# Mutating a minibinder against 5-formyltetrahydrofolate cyclo-ligase

The target was 5-formyltetrahydrofolate cyclo-ligase from a Gammaproteobacteria bacterium.

Target sequence: MPTPLTTIPTNNRTRKKTRREVRARRRTLERSERRSSERAIVKNLRRMRAYQRARSVAVYFGIDGEVDLSPIVEHARSSGKSIFAPVLARNGLRFIEIGSHRALRRNRFGIPEPGHGKQMDPRRLDVVLTPLVAFDGCGNRLGMGKGYYDRSFRFLKRRTHWRKPKLVGVGFEFQRTDRLVPQRWDVPLWAAVTNTGIDYFEDTATNELLATEI

Starting binder, the first reference: MKKTIQQKIKEAYLRLKDEHTVSASSEAAEAKAEGASDEQLAQITEYYVGMFLQVLDNEVDEIEA

Here is the predicted structure of the unmutated complex.
């Protein structure tokens, strides 16, 4: 018997509606506002101490109006960091080091993937820049609903204190929402970066939400 | 020959089932090596079945859109 108050059909409809609304707004973001917001996001990422200290950084190639991380890739490379990009695999994501403009092949979702390169164990990444559709003040995130990040980083759900990798959501401020009802398989964010600043969610925010009976 | 919606759904079902089965089997093998009970192993399976069904539902909606 499914959970009576949070059945999959009810939660799925809310999540699907949120995805639809945010994606539409993100797609229609005015060009100059988008560029200004992306510059602010990059600035905020660069000043995050976890990013500054990271030796290995996983990025993503944005689609569907997601934030363009190209300036972070450029900065990370010039700073001597190793940069990885996700590749779809049977049990989640493989993270493959990216070099200069190498031949990239689009996967079944239209996302560029590196062809060949050094593979990184997800547990050994320092920072993982994580795409999101929405997030809340407790570090819950809503992605595209494909589950690749949740499967790849499931090992983090067994930890009481987050050391690494640090999952950092990246998005526009309008992608913030009042609340999300997490699924039991959703992996929360360590932090989120928007054009307005940085939110940190480690333990305290998530635990306070779960401790509230409201 | 152009794939029908029904063929696309069948392909998504098979791929997602395989992916979630691989993930479940890998985690179950690690848990068993660490002394997990039969109940704990069943919970791993239930977890991945739940995730598989939600991801499939999302992908079916995209195919039908």

All structures, and every judgment of whether binding rose, fell or held, were computed rather than measured.

## 1. E27M/Q54M/D57W

Binder Glu27, in helix 1, formed a salt bridge with target Arg154. In helix 2, Gln54 lay against target Gln183 and Trp185, while Asp57 bonded to target Asn12 and Lys16. The mutations were predicted to reduce affinity sharply. No reliable pose emerged, perhaps because two charge pairs disappeared together.

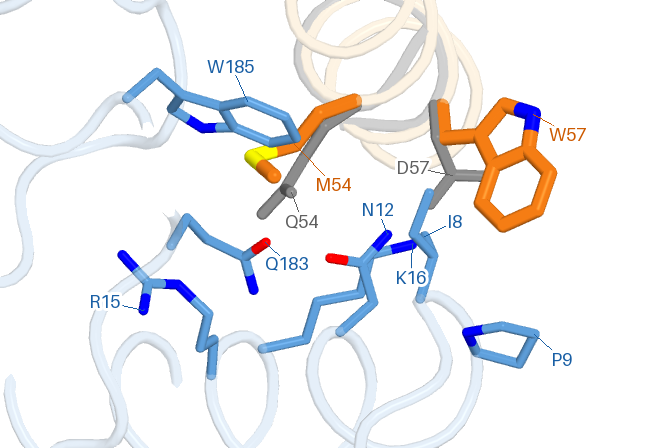
Q54M and D57W overlaid on the reference pose, with old side chains gray, new ones orange and target residues, including Asn12, Lys16 and Trp185, blue. Each close-up shows one of several predicted models, with close polar atoms joined by dashes; only those that persist from model to model count as bonds in the text.

## 2. R15E/Y48F

Binder Arg15 sat against the like-charged target Arg108, and binder Tyr48 rested on target Arg151 and Arg154. With these mutations, predicted affinity fell. Glu15 paired with Arg108 and Phe48 kept both packing partners, while the salt bridge to target Lys146 passed from binder Glu62 to Glu59. These contacts did not explain the decline.

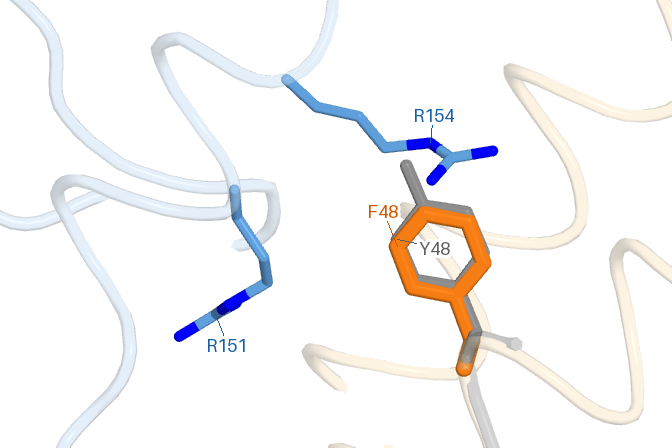
Y48F beside target Arg151 and Arg154.

## 3. E19I/E27S

Binder Glu19, in helix 1, touched target Arg90, formed salt bridges with Arg108 and Arg151, and hydrogen-bonded to Tyr148. Binder Glu27 paired with target Arg154. The computed effect on binding was strongly unfavorable. The binder could not be placed with confidence, plausibly because neither replacement could balance an arginine's charge.

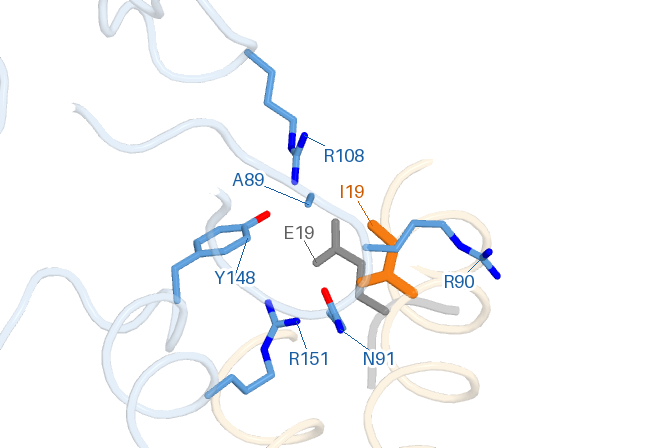
E19I overlaid on the reference pose near target Arg90, Arg108, Tyr148 and Arg151.

## 4. D18N/Y47K/D61N

Binder Asp18 and Asp61 paired with target Arg90 and Lys16, respectively, and binder Tyr47 lay on target Arg154 and Arg184. This design was predicted to bind far more weakly. Its pose was uncertain. Removing two acids while putting a lysine between arginines probably spoiled the charge match.

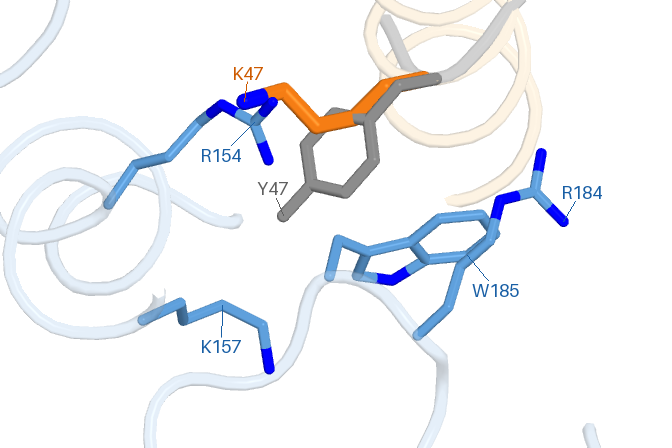
Y47K overlaid on the reference pose near target Arg154, Arg184 and Trp185.

## 5. E19L/M51F/N58L

Binder Glu19 engaged the target's arginine cluster. In helix 2, Met51 packed against target Arg151 and Trp185, and Asn58 hydrogen-bonded to the backbone of target Gly145. Modelled affinity dropped steeply, with no dependable pose. Leucine could replace neither polar interaction, and the rigid phenylalanine may have fitted poorly.

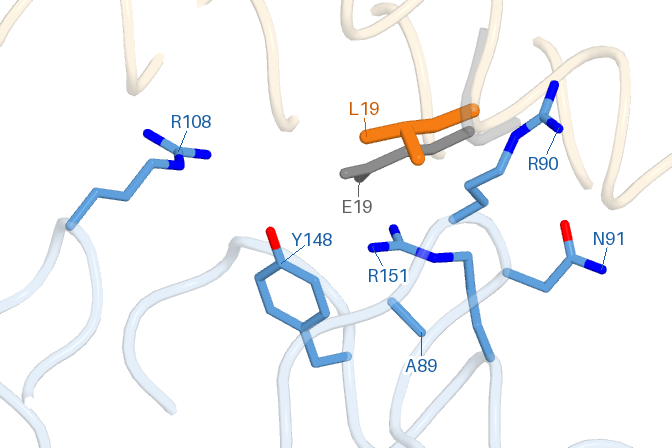
E19L among target Arg90, Arg108, Tyr148 and Arg151.

## 6. G50M/M51N/E62K

Binder Gly50 grazed target Arg184 and Trp185, Met51 lay on target Arg151 and Trp185, and binder Glu62 paired with target Lys146. The predicted effect on binding was very unfavorable. No clear pose was found, and crowding, lost hydrophobic packing or charge reversal could each have contributed.

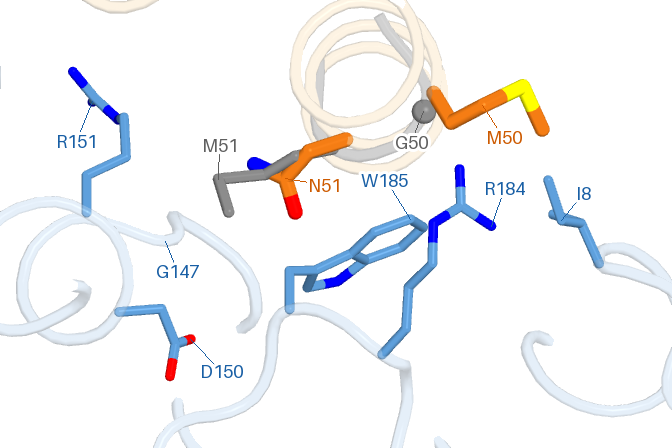
G50M and M51N overlaid on the reference pose near target Arg151, Arg184 and Trp185.

## 7. E27D/Q54K/E62D

Binder Glu27 and Glu62 paired with target Arg154 and Lys146, while binder Gln54 touched target Gln183 and Trp185. The mutations were predicted to roughly preserve affinity, and the reference stayed unchanged. Both aspartates kept their salt bridges, Asp27 added one to target Arg158, and Lys54 packed on target Asn12 and Trp185. At positions 27 and 62, charge seemed to matter more than length.

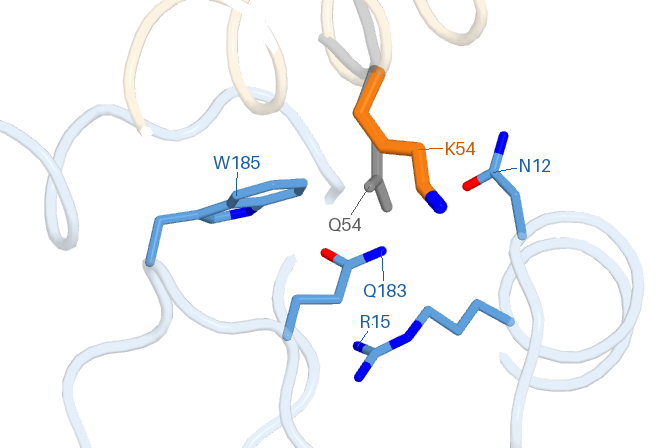
Q54K near target Asn12, Arg15, Gln183 and Trp185.

## 8. E19T/E46D/G50L

Binder Glu19 bridged target Arg108 and Arg151. Binder Glu46 only brushed target Arg184, as Gly50 did Arg184 and Trp185. Computed affinity fell a long way, and no trustworthy pose remained. Losing Glu19's charge was one plausible cause, and leucine's bulk in place of glycine was another.

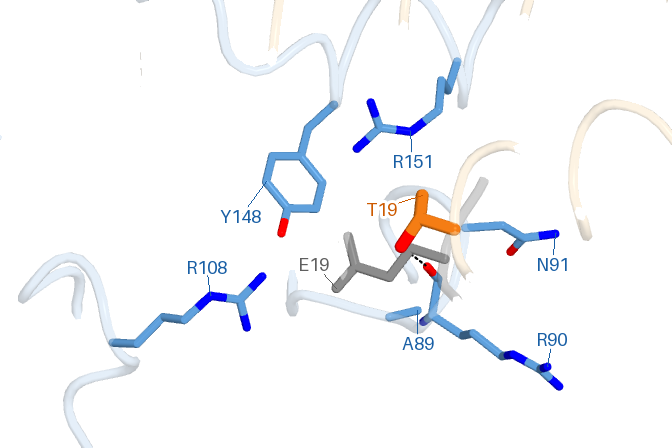
E19T near target Arg90, Arg108, Tyr148 and Arg151.

## 9. D18H

Binder Asp18, in helix 1, formed a salt bridge with target Arg90. The predicted effect of D18H on binding was unfavorable. Histidine still packed against Arg90 and hydrogen-bonded to it, so this single mutation suggested that a largely neutral contact could not substitute for the charge pair.

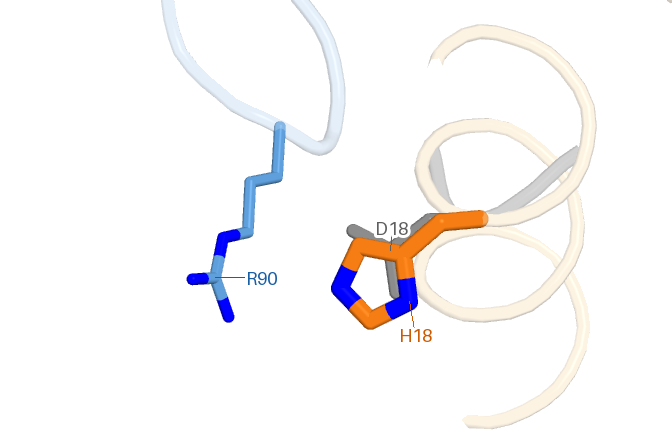
D18H beside target Arg90.

## 10. E19Q/S23Y/V55Q

Binder Glu19 paired with target Arg108 and Arg151, Ser23 lightly touched target Arg90, Asn91 and Arg151, and binder Val55 rested on target Lys146. The mutations were predicted to weaken binding greatly, leaving the pose unresolved. Glutamine kept Glu19's shape without its charge, which again pointed to that acid, although tyrosine might also have crowded position 23.

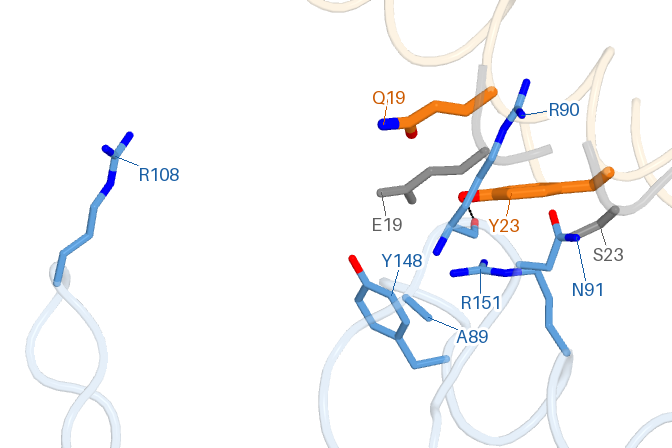
E19Q and S23Y near target Arg90, Asn91, Arg108 and Arg151.

## 11. Y47I/Y48W

In helix 2, binder Tyr47 lay on target Arg154 and Arg184, and Tyr48 on target Arg151 and Arg154. Predicted affinity rose, and this design became the reference. Ile47 packed on target Arg154 and Trp185, while Trp48 kept both arginine contacts. Binder Asp57 and Asn58 gained contacts with target Ile8 and Asn12, respectively, though Glu19 lost its bond to target Tyr148. Better packing may have helped, but neither mutation was isolated.

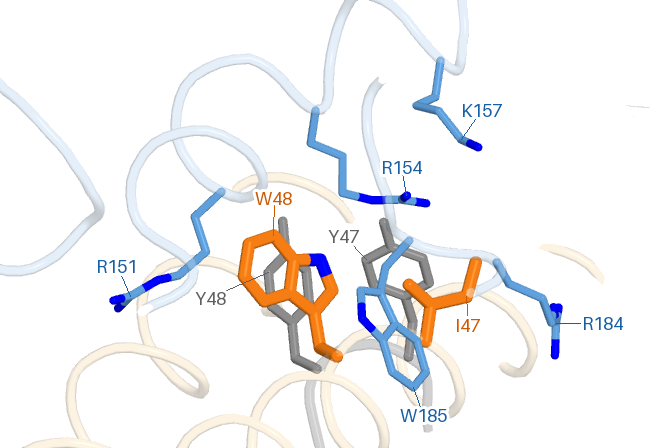
Y47I and Y48W near target Arg151, Arg154, Arg184 and Trp185.

## 12. E30L

In the new reference, binder Glu30 in helix 1 formed a salt bridge with target Arg123. The modelled effect of E30L on binding was severely unfavorable. This one mutation left no reliable pose, suggesting that the acid was an important anchor that a hydrophobic side chain could not replace.

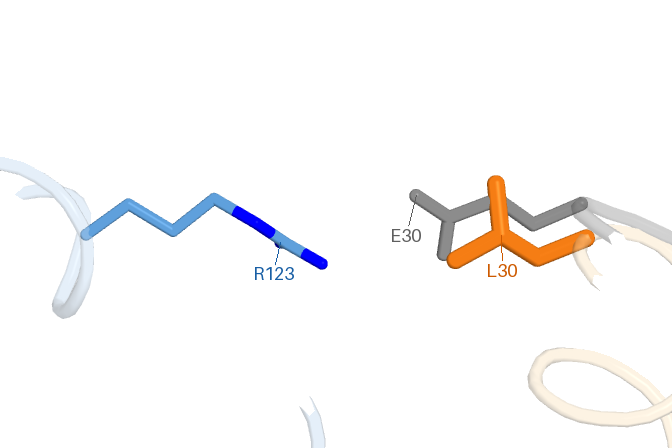
E30L overlaid on the reference pose beside target Arg123.

## 13. E46N/G50S

Binder Glu46 now paired with target Arg184, and binder Gly50 just reached target Trp185. The mutations were predicted to reduce affinity markedly, and the pose became uncertain. The lost charge may have mattered, or position 50 may have lacked room even for serine.

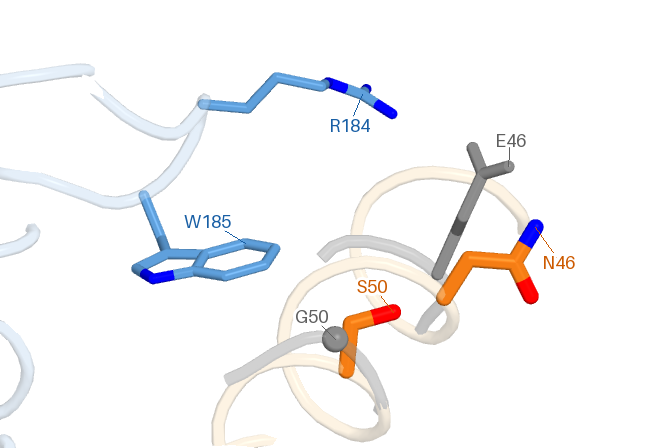
E46N and G50S overlaid on the reference pose near target Arg184 and Trp185.

## 14. Q6P/I47D/Q54E

Binder Gln6, in helix 1, had no consistent target contact. Binder Ile47 touched target Arg154 and Trp185, and Gln54 touched Trp185. Computed affinity rose, making this design the reference.

Asp47 formed salt bridges with target Arg154 and Arg184, while binder Glu46 lost its own to Arg184. Glu54 paired with target Arg15 and hydrogen-bonded to Trp185, despite the like-charged target Asp186 nearby. Pro6 stayed out of steady contact. The added acids probably suited this basic surface, though no mutation could be credited alone.

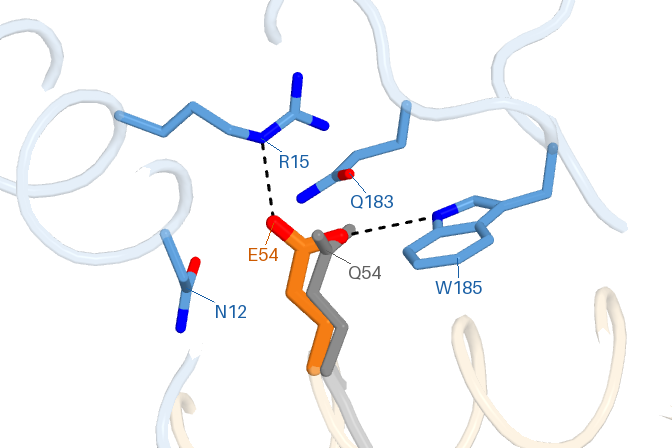
Q54E near target Asn12, Arg15, Gln183 and Trp185.

## 15. W48Y

Binder Trp48 lay against target Arg151 and Arg154. The predicted effect of restoring tyrosine was favorable, and this design became the reference. Tyr48 packed only on Arg151, but binder Ser23 gained hydrogen bonds to target Arg151 and the Asn91 backbone, and binder Asp47 now touched target Trp185. In this background, the smaller ring may have let its neighbors settle closer.

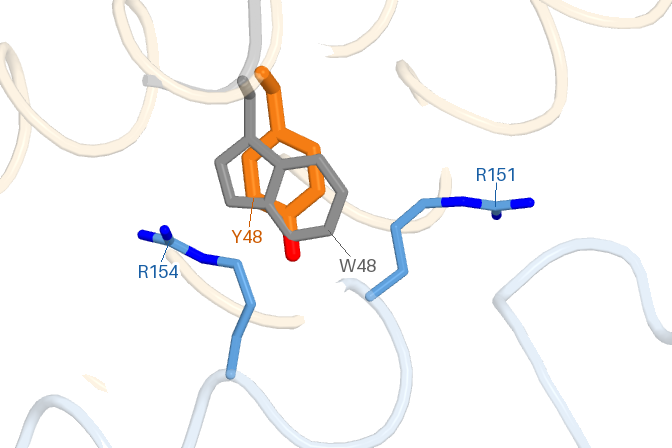
W48Y beside target Arg151 and Arg154.

## 16. E34R/Y48K/E54P

Binder Glu34 paired with target Arg158, Tyr48 rested on target Arg151, and binder Glu54 bonded to target Arg15, Gln183 and Trp185. The mutations were predicted to reduce affinity drastically. No credible pose emerged. Two new positive charges probably met repulsion from arginines, and proline may have distorted helix 2.

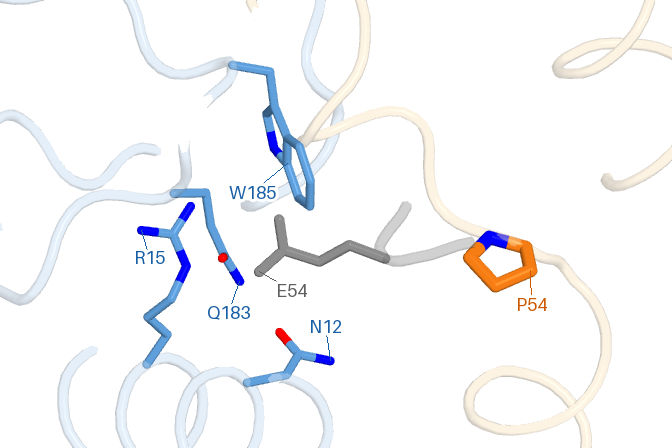
E54P overlaid on the reference pose near target Asn12, Arg15, Gln183 and Trp185.

## What the predictions favored

Design 15 was the best overall, carrying Q6P/Y47D/Q54E relative to the start. It had a confidently modelled interface and was predicted to bind far better than the starting binder.

Final binder: MKKTIPQKIKEAYLRLKDEHTVSASSEAAEAKAEGASDEQLAQITEDYVGMFLEVLDNEVDEIEA

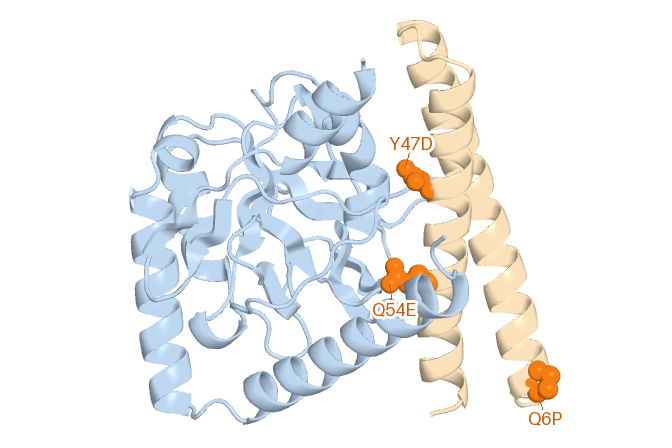
The final complex, with the target pale blue, the binder pale orange and side chains that differ from the start as orange spheres.

The predictions favored an acidic binder face against the target's arginines and lysines. On helix 1, binder Asp18 met target Arg90, Glu19 met Arg151, and Glu27, Glu30 and Glu34 covered Arg154, Arg123 and Arg158. On helix 2, binder Asp47 met target Arg154 and Arg184, Glu54 met Arg15, Asp57 and Asp61 met Lys16, and Glu62 met Lys146. Single mutations supported the acids at 18 and 30. Every replacement of Glu19 lost the pose, though always alongside other mutations.

Between the acids, the models favored packing from binder Tyr48, Met51 and Val55, with tyrosine preferred to tryptophan in the final background. Binder Ser23 and Asn58 supplied hydrogen bonds to the target backbone. The changes to avoid were neutralizing or reversing the paired acids and, on less direct evidence, enlarging Gly50, putting lysine at 47 or 48, or placing proline within the binding stretch of helix 2.